# Reshaping a minibinder for ADP-ribosylation factor

The target is a eukaryotic ADP-ribosylation factor.

Target sequence: MGNTFANLFKSFFGKKEMRILMVGLDAAGKTTILYKLKLGEIVTTIPTIGFNVETVEYKNISFTVWDVGGQDKIRPLWRHYFQNTQGLIFVVDSNDRERVTEAREELSRMLSEDELRDAVLLVFANKQDLPNAMNAAEITEKLGLHALRHRSWYIQATCATSGDGLYEGLDWLSNQLKNPK

Starting binder sequence: MEIEVFVFRENDDTYRIEMYEDGEPKYIPLKLPDPDEEDILNTIVTEFLRRGWTLVSIEGSDEDNVIVYKLRFRKKDDDGDLENLDAYIYFFEN

Structure prediction before any mutation:
Amino acid sequence: MGNTFANLFKSFFGKKEMRILMVGLDAAGKTTILYKLKLGEIVTTIPTIGFNVETVEYKNISFTVWDVGGQDKIRPLWRHYFQNTQGLIFVVDSNDRERVTEAREELSRMLSEDELRDAVLLVFANKQDLPNAMNAAEITEKLGLHALRHRSWYIQATCATSGDGLYEGLDWLSNQLKNPK
Amino acid sequence: MEIEVFVFRENDDTYRIEMYEDGEPKYIPLKLPDPDEEDILNTIVTEFLRRGWTLVSIEGSDEDNVIVYKLRFRKKDDDGDLENLDAYIYFFEN
Repeated sequence: MGNTFANLFKSFFGKKEMRILMVGLDAAGKTTILYKLKLGEIVTTIPTIGFNVETVEYKNISFTVWDVGGQDKIRPLWRHYFQNTQGLIFVVDSNDRERVTEAREELSRMLSEDELRDAVLLVFANKQDLPNAMNAAEITEKLGLHALRHRSWYIQATCATSGDGLYEGLDWLSNQLKNPK
Repeated sequence: MEIEVFVFRENDDTYRIEMYEDGEPKYIPLKLPDPDEEDILNTIVTEFLRRGWTLVSIEGSDEDNVIVYKLRFRKKDDDGDLENLDAYIYFFEN
């Protein structure tokens, strides 16, 4: 018995601390995903006004979540959370064509951080249940994932409210973390 | 079920796309001027979508000057069961 999502990471228990960041624009579905993982109590920290951080800790693994696309002056505070980060989950609202370019800019900025250069990239193309949602290939194009080099990436169609796609994406992520290139 | 798609650059402006299904080559015509990897990828995805598949995920990587995409598609068969198709797409530089 045990949590299905926690079992994906069981080979990492009892080792060095690991942080998995989950970021994206507001309203992309990050908090819903965090609740669906059922890993424990979500703790909210507010380092400064306008920067809310949600964290769930399960053994030596921390899932840390915040909205990107805020004011430039809070971005230096993000670096506190880059330490011990080996997985980056970027959540995008597949139905929000108006903001997908903003999402690309924020993703690109994150991937340029020195502390994240070796982080494995998982993208959740969320809200795929909506009839006009961009499919995973369209999101790949809009986010510029096709141009990434020396970084394996994976984009998964998801519906956070039903949980569809979450296991498959996290399974890929955990396997990448076990067998780094 | 696995399918391999090979993308060969024949010269500066032309590509040949070979798809192998059950050991037999199939060809996907490319009609775009000055296509890039994204254009070719979208052409391949569109072909599977036209066959009734739904795109579930894409994995991207590069090794030894070969760019590799793994696409996973799903479709319901006649019995209502989910059928998976993995398409491996290889881009070769000349």

Every structure and every effect on binding described here comes from computation, not from experiment.

## Trial 1: Val56Arg

What happens when arginine replaces Val56 in the binder's third strand? The valine holds target Ala157 through a hydrogen bond between backbones.

The substitution is predicted to strengthen binding, and this variant becomes the incumbent, the best design so far and the base for further changes. Arg56 keeps the backbone bond, adds another from its backbone to target Gln156, and forms a salt bridge with target Asp164. The gain probably comes from a long, positive side chain reaching an acid that valine cannot use.

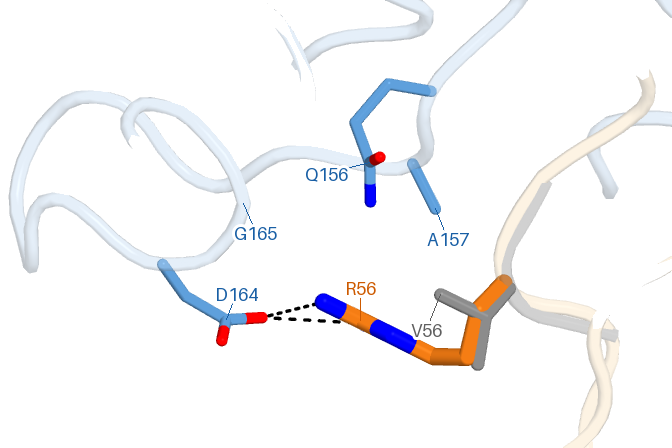
Val56Arg near target Gln156, Ala157 and Asp164, with the old side chain in gray, the new one in orange and target residues in blue. Each close-up shows one of several predicted models, with close polar atoms joined by dashes; the description keeps to bonds found in a majority of the models.

## Trial 2: Glu38His + Ile58Leu + Gly60Phe

How do one change in the first helix and two in the third strand combine? Helix residue Glu38 hydrogen-bonds to target His146 and lies against the similarly charged Glu141. In the strand, Ile58 touches target Ala137, Trp153 and Ile155, while Gly60 pairs with the Trp153 backbone.

Together they are predicted to weaken binding, so the incumbent stays. His38 retains only a contact with His146, Leu58 trades Ala137 for target Thr140, and Phe60 leans on target Arg149 and Trp153. Binder Val45 and Asp62 lose their contacts, suggesting that the reshaped strand sits differently.

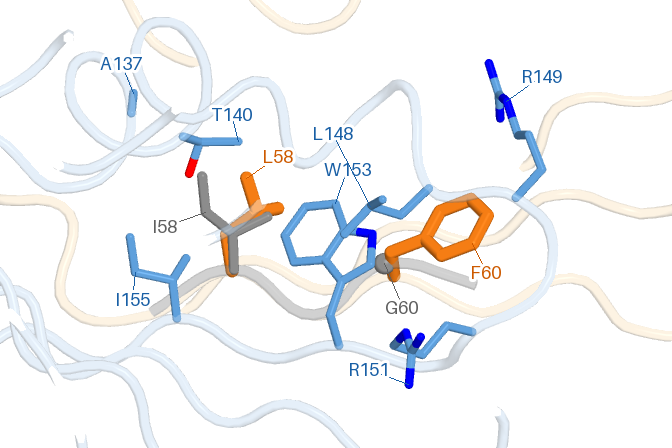
Ile58Leu and Gly60Phe among target Ala137, Thr140, Arg149, Trp153 and Ile155.

## Trial 3: Leu49Arg + Arg56Asn + Ile67Pro

What about arginine at 49, asparagine at 56 and proline at 67? Binder Leu49 grazes target Asn135, Arg56 pairs with target Asp164, and Ile67, in the fourth strand, rests on target Arg149.

Predicted binding weakens sharply, and the variant is dropped. Arg49 remains peripheral, Asn56 hydrogen-bonds to target Gln156 but has no salt bridge, and Pro67 loses touch with the target. Binder Glu37 also loses its bridge to Arg149. Proline lacks the amide hydrogen used in strand pairing, so a disturbed sheet may compound the lost charge pairs.

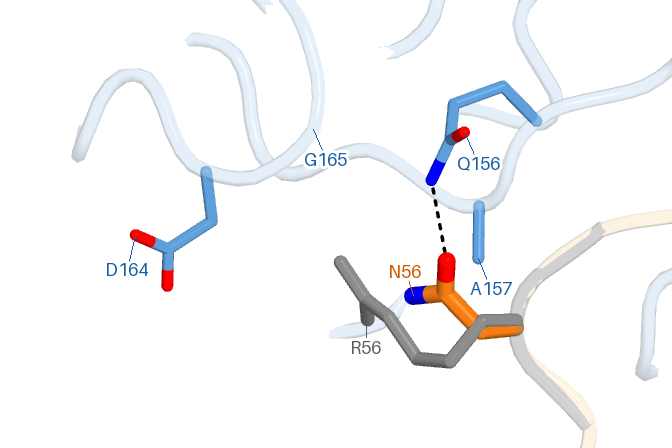
Arg56Asn beside target Gln156, Ala157 and Asp164.

## Trial 4: Ser57Asp + Ile58Ala + Glu59Asp

How does the third strand respond to three adjacent changes? Ser57 hydrogen-bonds to target Tyr154, Ile58 sits among target Ala137, Trp153 and Ile155, and Glu59 lies against target Tyr154 and Trp172, hydrogen-bonding to the latter.

This trio is predicted to weaken binding greatly and is set aside. The binder can no longer be placed reliably, so its new contacts are unknown. Shrinking a central hydrophobic side chain while altering both neighbours plausibly removes too much of the fit.

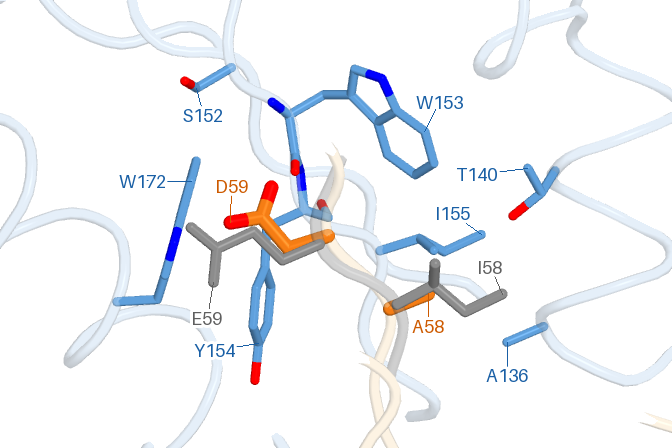
Ile58Ala and Glu59Asp, overlaid on the incumbent's pose, near target Trp153, Tyr154, Ile155 and Trp172.

## Trial 5: Ile58Phe + Asp62Tyr

What do two aromatic rings do in the same strand? Ile58 nestles against target Ala137, Trp153 and Ile155, while Asp62 touches target Arg149 and hydrogen-bonds to the backbone of target His150.

The result is a large predicted weakening, and the incumbent stands. No trustworthy arrangement of the complex emerges. Phenylalanine may be too bulky for the space isoleucine fills, though the tyrosine could also be responsible.

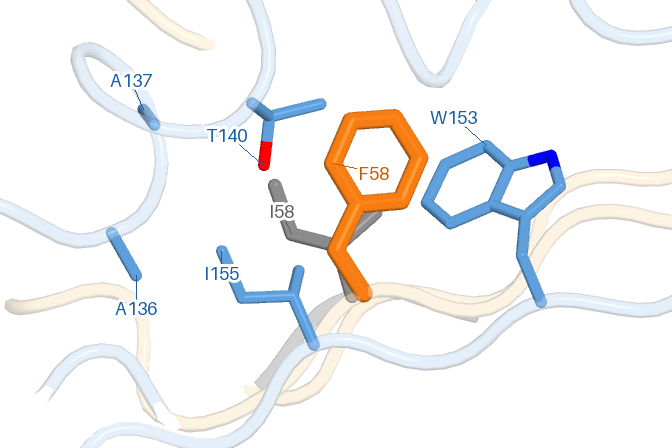
Ile58Phe with target Ala137, Thr140, Trp153 and Ile155.

## Trial 6: Glu38Ala + Ile67Met

What follows from trimming Glu38 to alanine and giving position 67 a methionine? Glu38 hydrogen-bonds to target His146 but sits close to another acid, target Glu141. Ile67 lies against target Arg149.

The pair is predicted to strengthen binding, and both substitutions join the incumbent. Ala38 still touches Glu141 and His146, without the hydrogen bond, and Met67 stays on Arg149. Relief of charge repulsion is a reasonable explanation, although binder Asp39 now approaches Glu141 and the flexible methionine may contribute too.

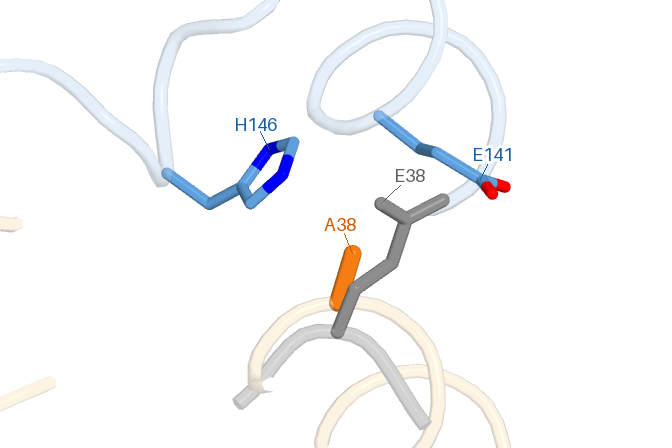
Glu38Ala facing target Glu141 and His146.

## Trial 7: Glu37Asp + Ser61Tyr + Tyr69Phe

How do a shorter acid, an added ring and a deleted hydroxyl play out? Binder Glu37 forms a salt bridge with target Arg149, and Ser61 brushes target Ser152. Tyr69, in the fourth strand, touches target Trp153 and hydrogen-bonds to the backbone of target His146.

Binding is predicted to strengthen, so all three carry forward. Asp37 gives up the salt bridge and Tyr61 remains marginal, but Phe69 lies against both His146 and Trp153. Binder Leu41 gains contacts with target Ala137 and Thr140, while binder Asp62 leaves Arg149. Closer nonpolar packing may outweigh the lost polar bonds, though no single substitution can be credited.

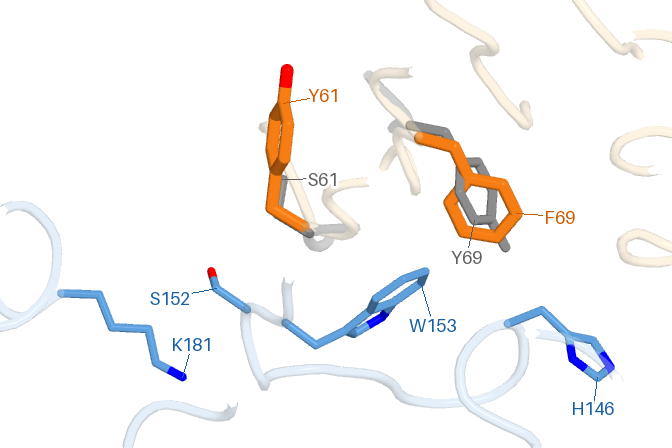
Tyr69Phe and Ser61Tyr near target His146, Ser152 and Trp153.

## Trial 8: Leu41Ile + Asn42Val

What is the effect of two beta-branched residues, whose side chains fork next to the backbone, in the binder's helix? Leu41 touches target Ala137 and Thr140, and Asn42 hydrogen-bonds to target Glu141.

They are predicted to weaken binding, and neither is kept. Ile41 only skims target His146 and Val42 makes no lasting contact, although binder Arg56 gains a bridge to target Glu168. The helix seems to lose grip, perhaps partly because such residues suit helices less well than leucine does.

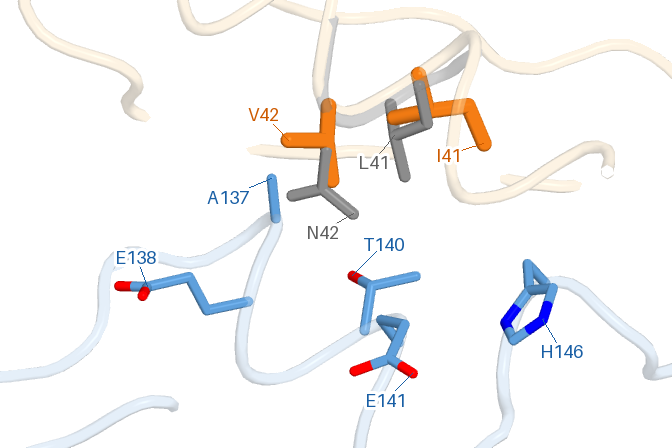
Leu41Ile and Asn42Val opposite target Ala137, Thr140, Glu141 and His146.

## Trial 9: Thr14Val + Leu41Ile + Thr46Asn

How does Leu41Ile behave in different company? Leu41 again starts against target Ala137 and Thr140, whereas binder Thr14, in the second strand, and Thr46, in the helix, have no consistent target partners.

Predicted binding is essentially unchanged, and the incumbent remains. Ile41 again loses leucine's contacts. Elsewhere, binder Arg74 pairs with target Glu168, binder Arg9 nears target Arg149, and binder Asp39 no longer crowds target Glu141. These shifts may offset a cost at position 41, or Asn42Val may account for much of the previous loss.

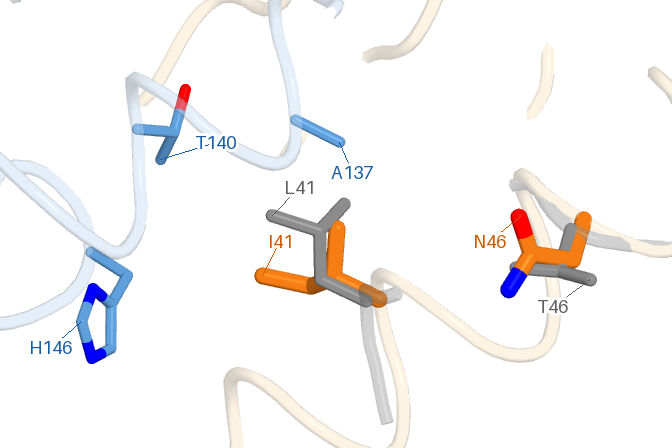
Leu41Ile and Thr46Asn with target Ala137, Thr140 and His146.

## Trial 10: Glu93Gly

Does it matter if the binder's Glu93 loses its side chain? This loop residue forms a salt bridge with target Arg149.

The substitution is predicted to leave binding about where it was and is not adopted. Gly93 has no stable contact with the target. A charge pair at the end of a chain may be worth little, since water competes for both partners.

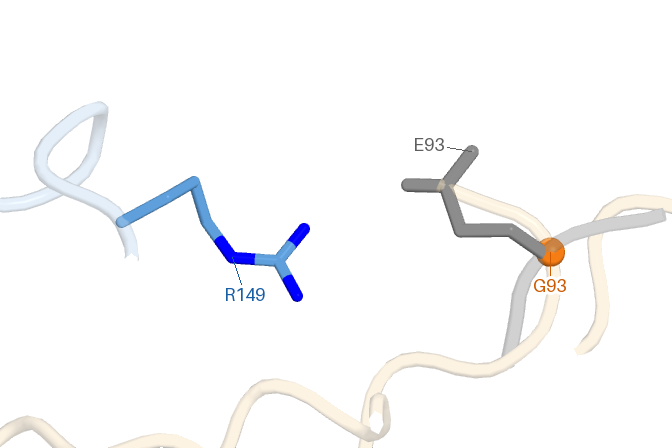
Glu93Gly next to target Arg149.

## Trial 11: Asp62Ala

What does alanine do in place of Asp62? In the incumbent, this third-strand residue hydrogen-bonds to the backbone of target His150.

Modelled binding hardly moves, so Asp62 stays. Ala62 no longer engages the target, while binder Arg74 picks up a salt bridge to target Glu168. Either the hydrogen bond contributes little or the new bridge makes up for it.

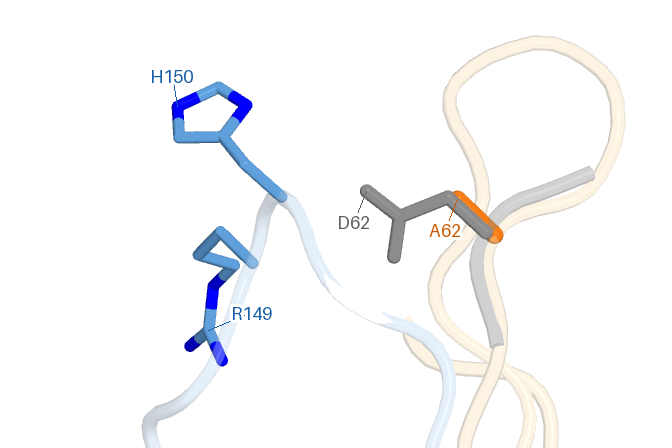
Asp62Ala beside target Arg149 and His150.

## Trial 12: Ile58Met + Glu59Tyr + Phe69Asn

What if three residues facing the target's aromatic side chains change at once? Binder Ile58 and Phe69 both touch target Trp153, with Phe69 also meeting target His146. Binder Glu59 lies along target Tyr154 and Trp172.

A steep weakening of binding is predicted, and the variant is discarded. Its position on the target is too uncertain for contacts to be read. A small polar residue at 69 and a reshaped one at 58 could break up the cluster around Trp153, but Tyr59 may share the blame.

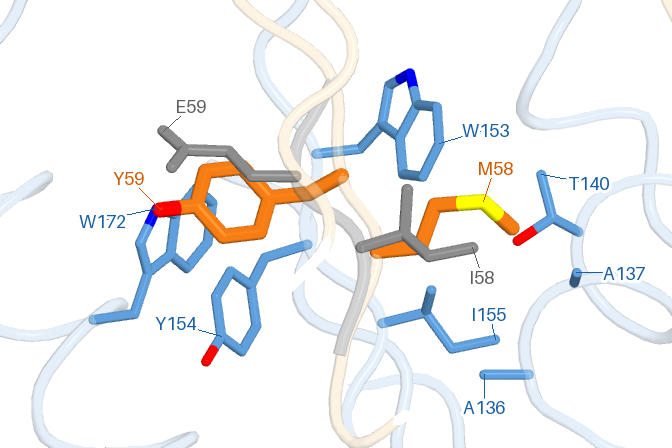
Ile58Met and Glu59Tyr, superimposed on the incumbent's pose, with target Trp153, Tyr154, Ile155 and Trp172.

## Trial 13: Val7Leu

What does one extra carbon do in the binder's first strand? Val7 has no persistent contact with the target.

Leucine here is predicted to weaken binding, so valine is retained. Leu7 does not engage the target either, and the contacts offer no explanation. An effect on the binder's own packing is one possibility.

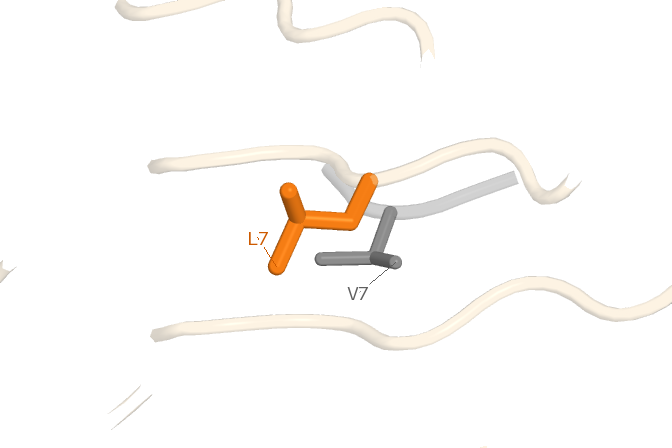
Val7Leu, with no target residue near enough to be drawn.

## Trial 14: Leu41Val + Phe69Ile

How do smaller hydrophobic residues fare at 41 and 69? Leu41 meets target Ala137 and Thr140, and Phe69 spans target His146 and Trp153.

Binding is expected to weaken, leaving the incumbent in place. Val41 touches His146 instead of leucine's partners, and Ile69 keeps only Trp153. The smaller pair probably covers this patch less completely, a loss apparently not repaid by binder Asp39 moving clear of target Glu141.

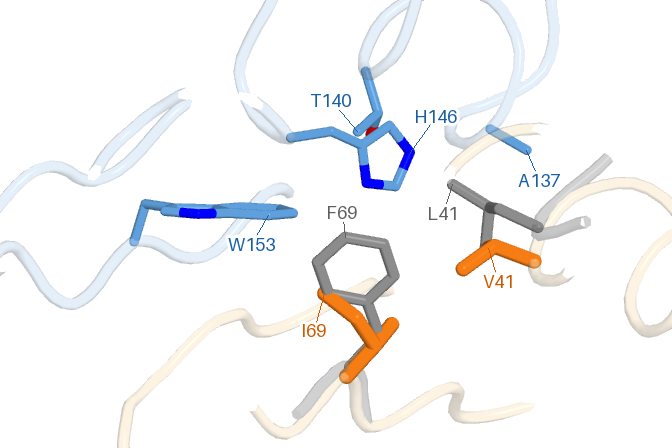
Phe69Ile and Leu41Val with target Ala137, Thr140, His146 and Trp153.

## Trial 15: Leu55Phe

What happens when Leu55 becomes aromatic? From the binder's third strand, it rests on Ala136 and Ala137 in a target helix.

This lone substitution is predicted to weaken binding severely and is rejected. Phe55 keeps only Ala136. Binder Leu41 also loses Ala137, and binder Asn42 loses its hydrogen bond to target Glu141. Alanines allow a very close approach, so the larger ring likely wedges the binder's helix away.

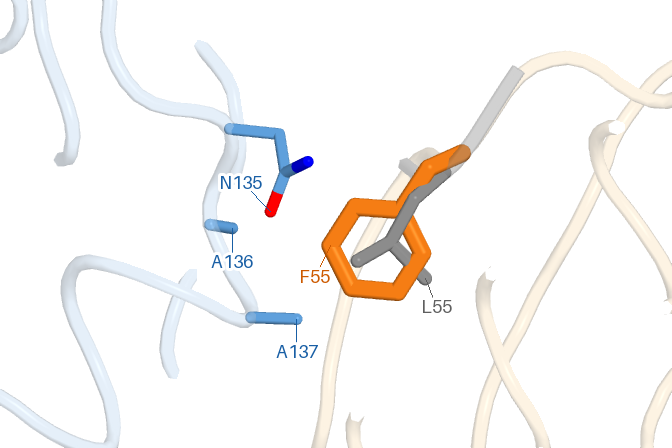
Leu55Phe by target Asn135, Ala136 and Ala137.

## Trial 16: Met67Gln

How does a polar side chain of similar length compare with the binder's Met67? The methionine lies against target Arg149.

The two are about level in predicted binding, and methionine stays. Gln67 keeps the Arg149 contact and adds a hydrogen bond to the backbone of target His146, while binder Asp62 settles against target His150. The new bond may just repay the cost of taking an amide out of water.

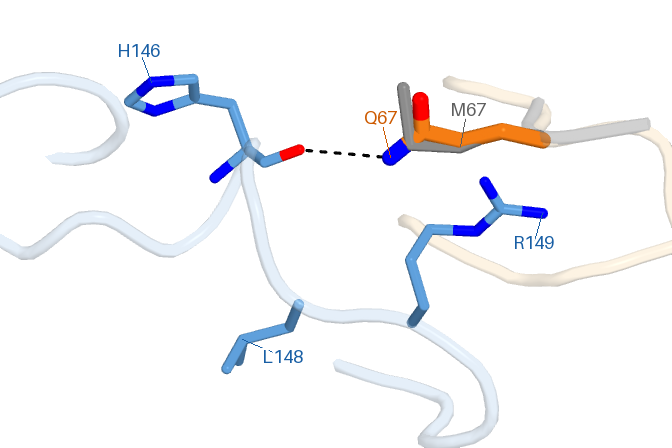
Met67Gln near target His146, Leu148 and Arg149.

## Trial 17: Glu59His

What changes when histidine replaces the binder's Glu59? The glutamate lies across target Tyr154 and Trp172 and hydrogen-bonds to the tryptophan.

No appreciable change in binding is predicted, so the incumbent holds. His59 touches both rings and hydrogen-bonds to target Ser152 instead. Covering these aromatic residues may matter more than carrying a negative charge.

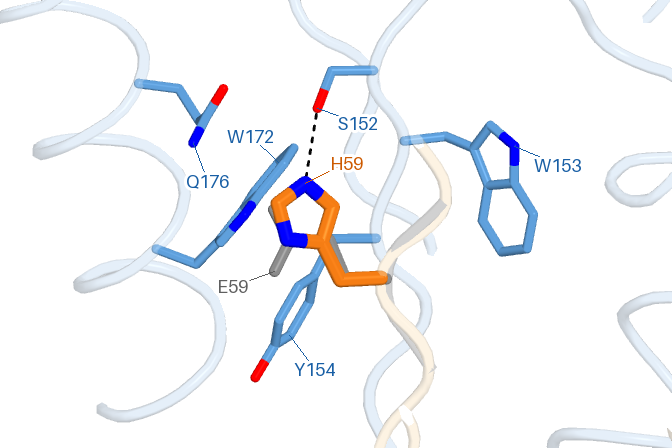
Glu59His alongside target Ser152, Tyr154 and Trp172.

## Trial 18: Ala38Gln + Ile58Met + Glu93Lys

What comes of two longer side chains and a charge reversal? Ala38 touches target Glu141 and His146, Ile58 fits against target Ala137, Trp153 and Ile155, and Glu93 pairs with target Arg149.

The combination is predicted to weaken binding substantially and is not kept. Gln38 adds a hydrogen bond to His146, but Lys93 puts a positive charge beside Arg149. Met58 keeps its backbone bond to Ile155, yet its side chain now meets only target Thr140 and Trp153, and binder Leu41 loses both its contacts. Methionine may be displacing that leucine, with charge repulsion adding to the cost.

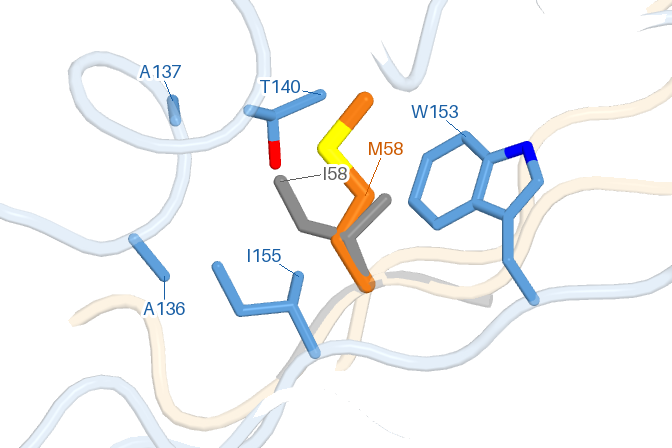
Ile58Met amid target Ala137, Thr140, Trp153 and Ile155.

## The resulting design

The best design overall is the incumbent from trial 7, carrying Glu37Asp + Glu38Ala + Val56Arg + Ser61Tyr + Ile67Met + Tyr69Phe. It is predicted to bind far more strongly than the starting design, and its interface is modelled with confidence.

Final sequence: MEIEVFVFRENDDTYRIEMYEDGEPKYIPLKLPDPDDADILNTIVTEFLRRGWTLRSIEGYDEDNVMVFKLRFRKKDDDGDLENLDAYIYFFEN

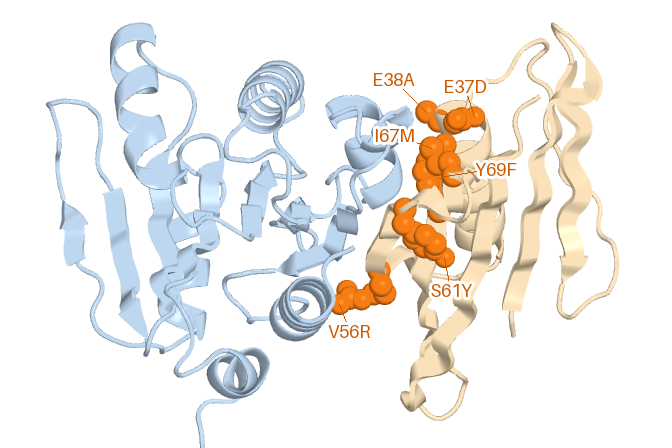
The whole final complex, with the target in pale blue, the binder in pale orange and side chains that differ from the start as orange spheres.

## What this target wants from a binder

The predictions favor a binder strand whose backbone, at positions 56, 58 and 60, pairs with target Ala157, Ile155 and Trp153. Around it they favor closely fitted hydrophobic side chains: binder Leu41, Leu55, Ile58 and Phe69. Every variant that replaces Ile58 weakens predicted binding, although none changes it alone.

At the edges, the clearest preference is for arginine at 56, within reach of target Asp164. A small neutral residue at 38, opposite target Glu141, and a hydrogen-bonding one at 42 also appear favorable, on evidence from combined substitutions. Position 59 accepts glutamate or histidine, position 67 accepts methionine or glutamine, and the acids at 62 and 93 each seem dispensable.

The predictions argue against phenylalanine at 55 and leucine at 7, even though the latter lies away from the target. Less directly, they discourage proline at 67, lysine at 93 beside target Arg149, and smaller, nonaromatic residues at 69. Overall, they favor preserving the hydrophobic fit around target Ala137 and Trp153 over adding polar contacts at its expense.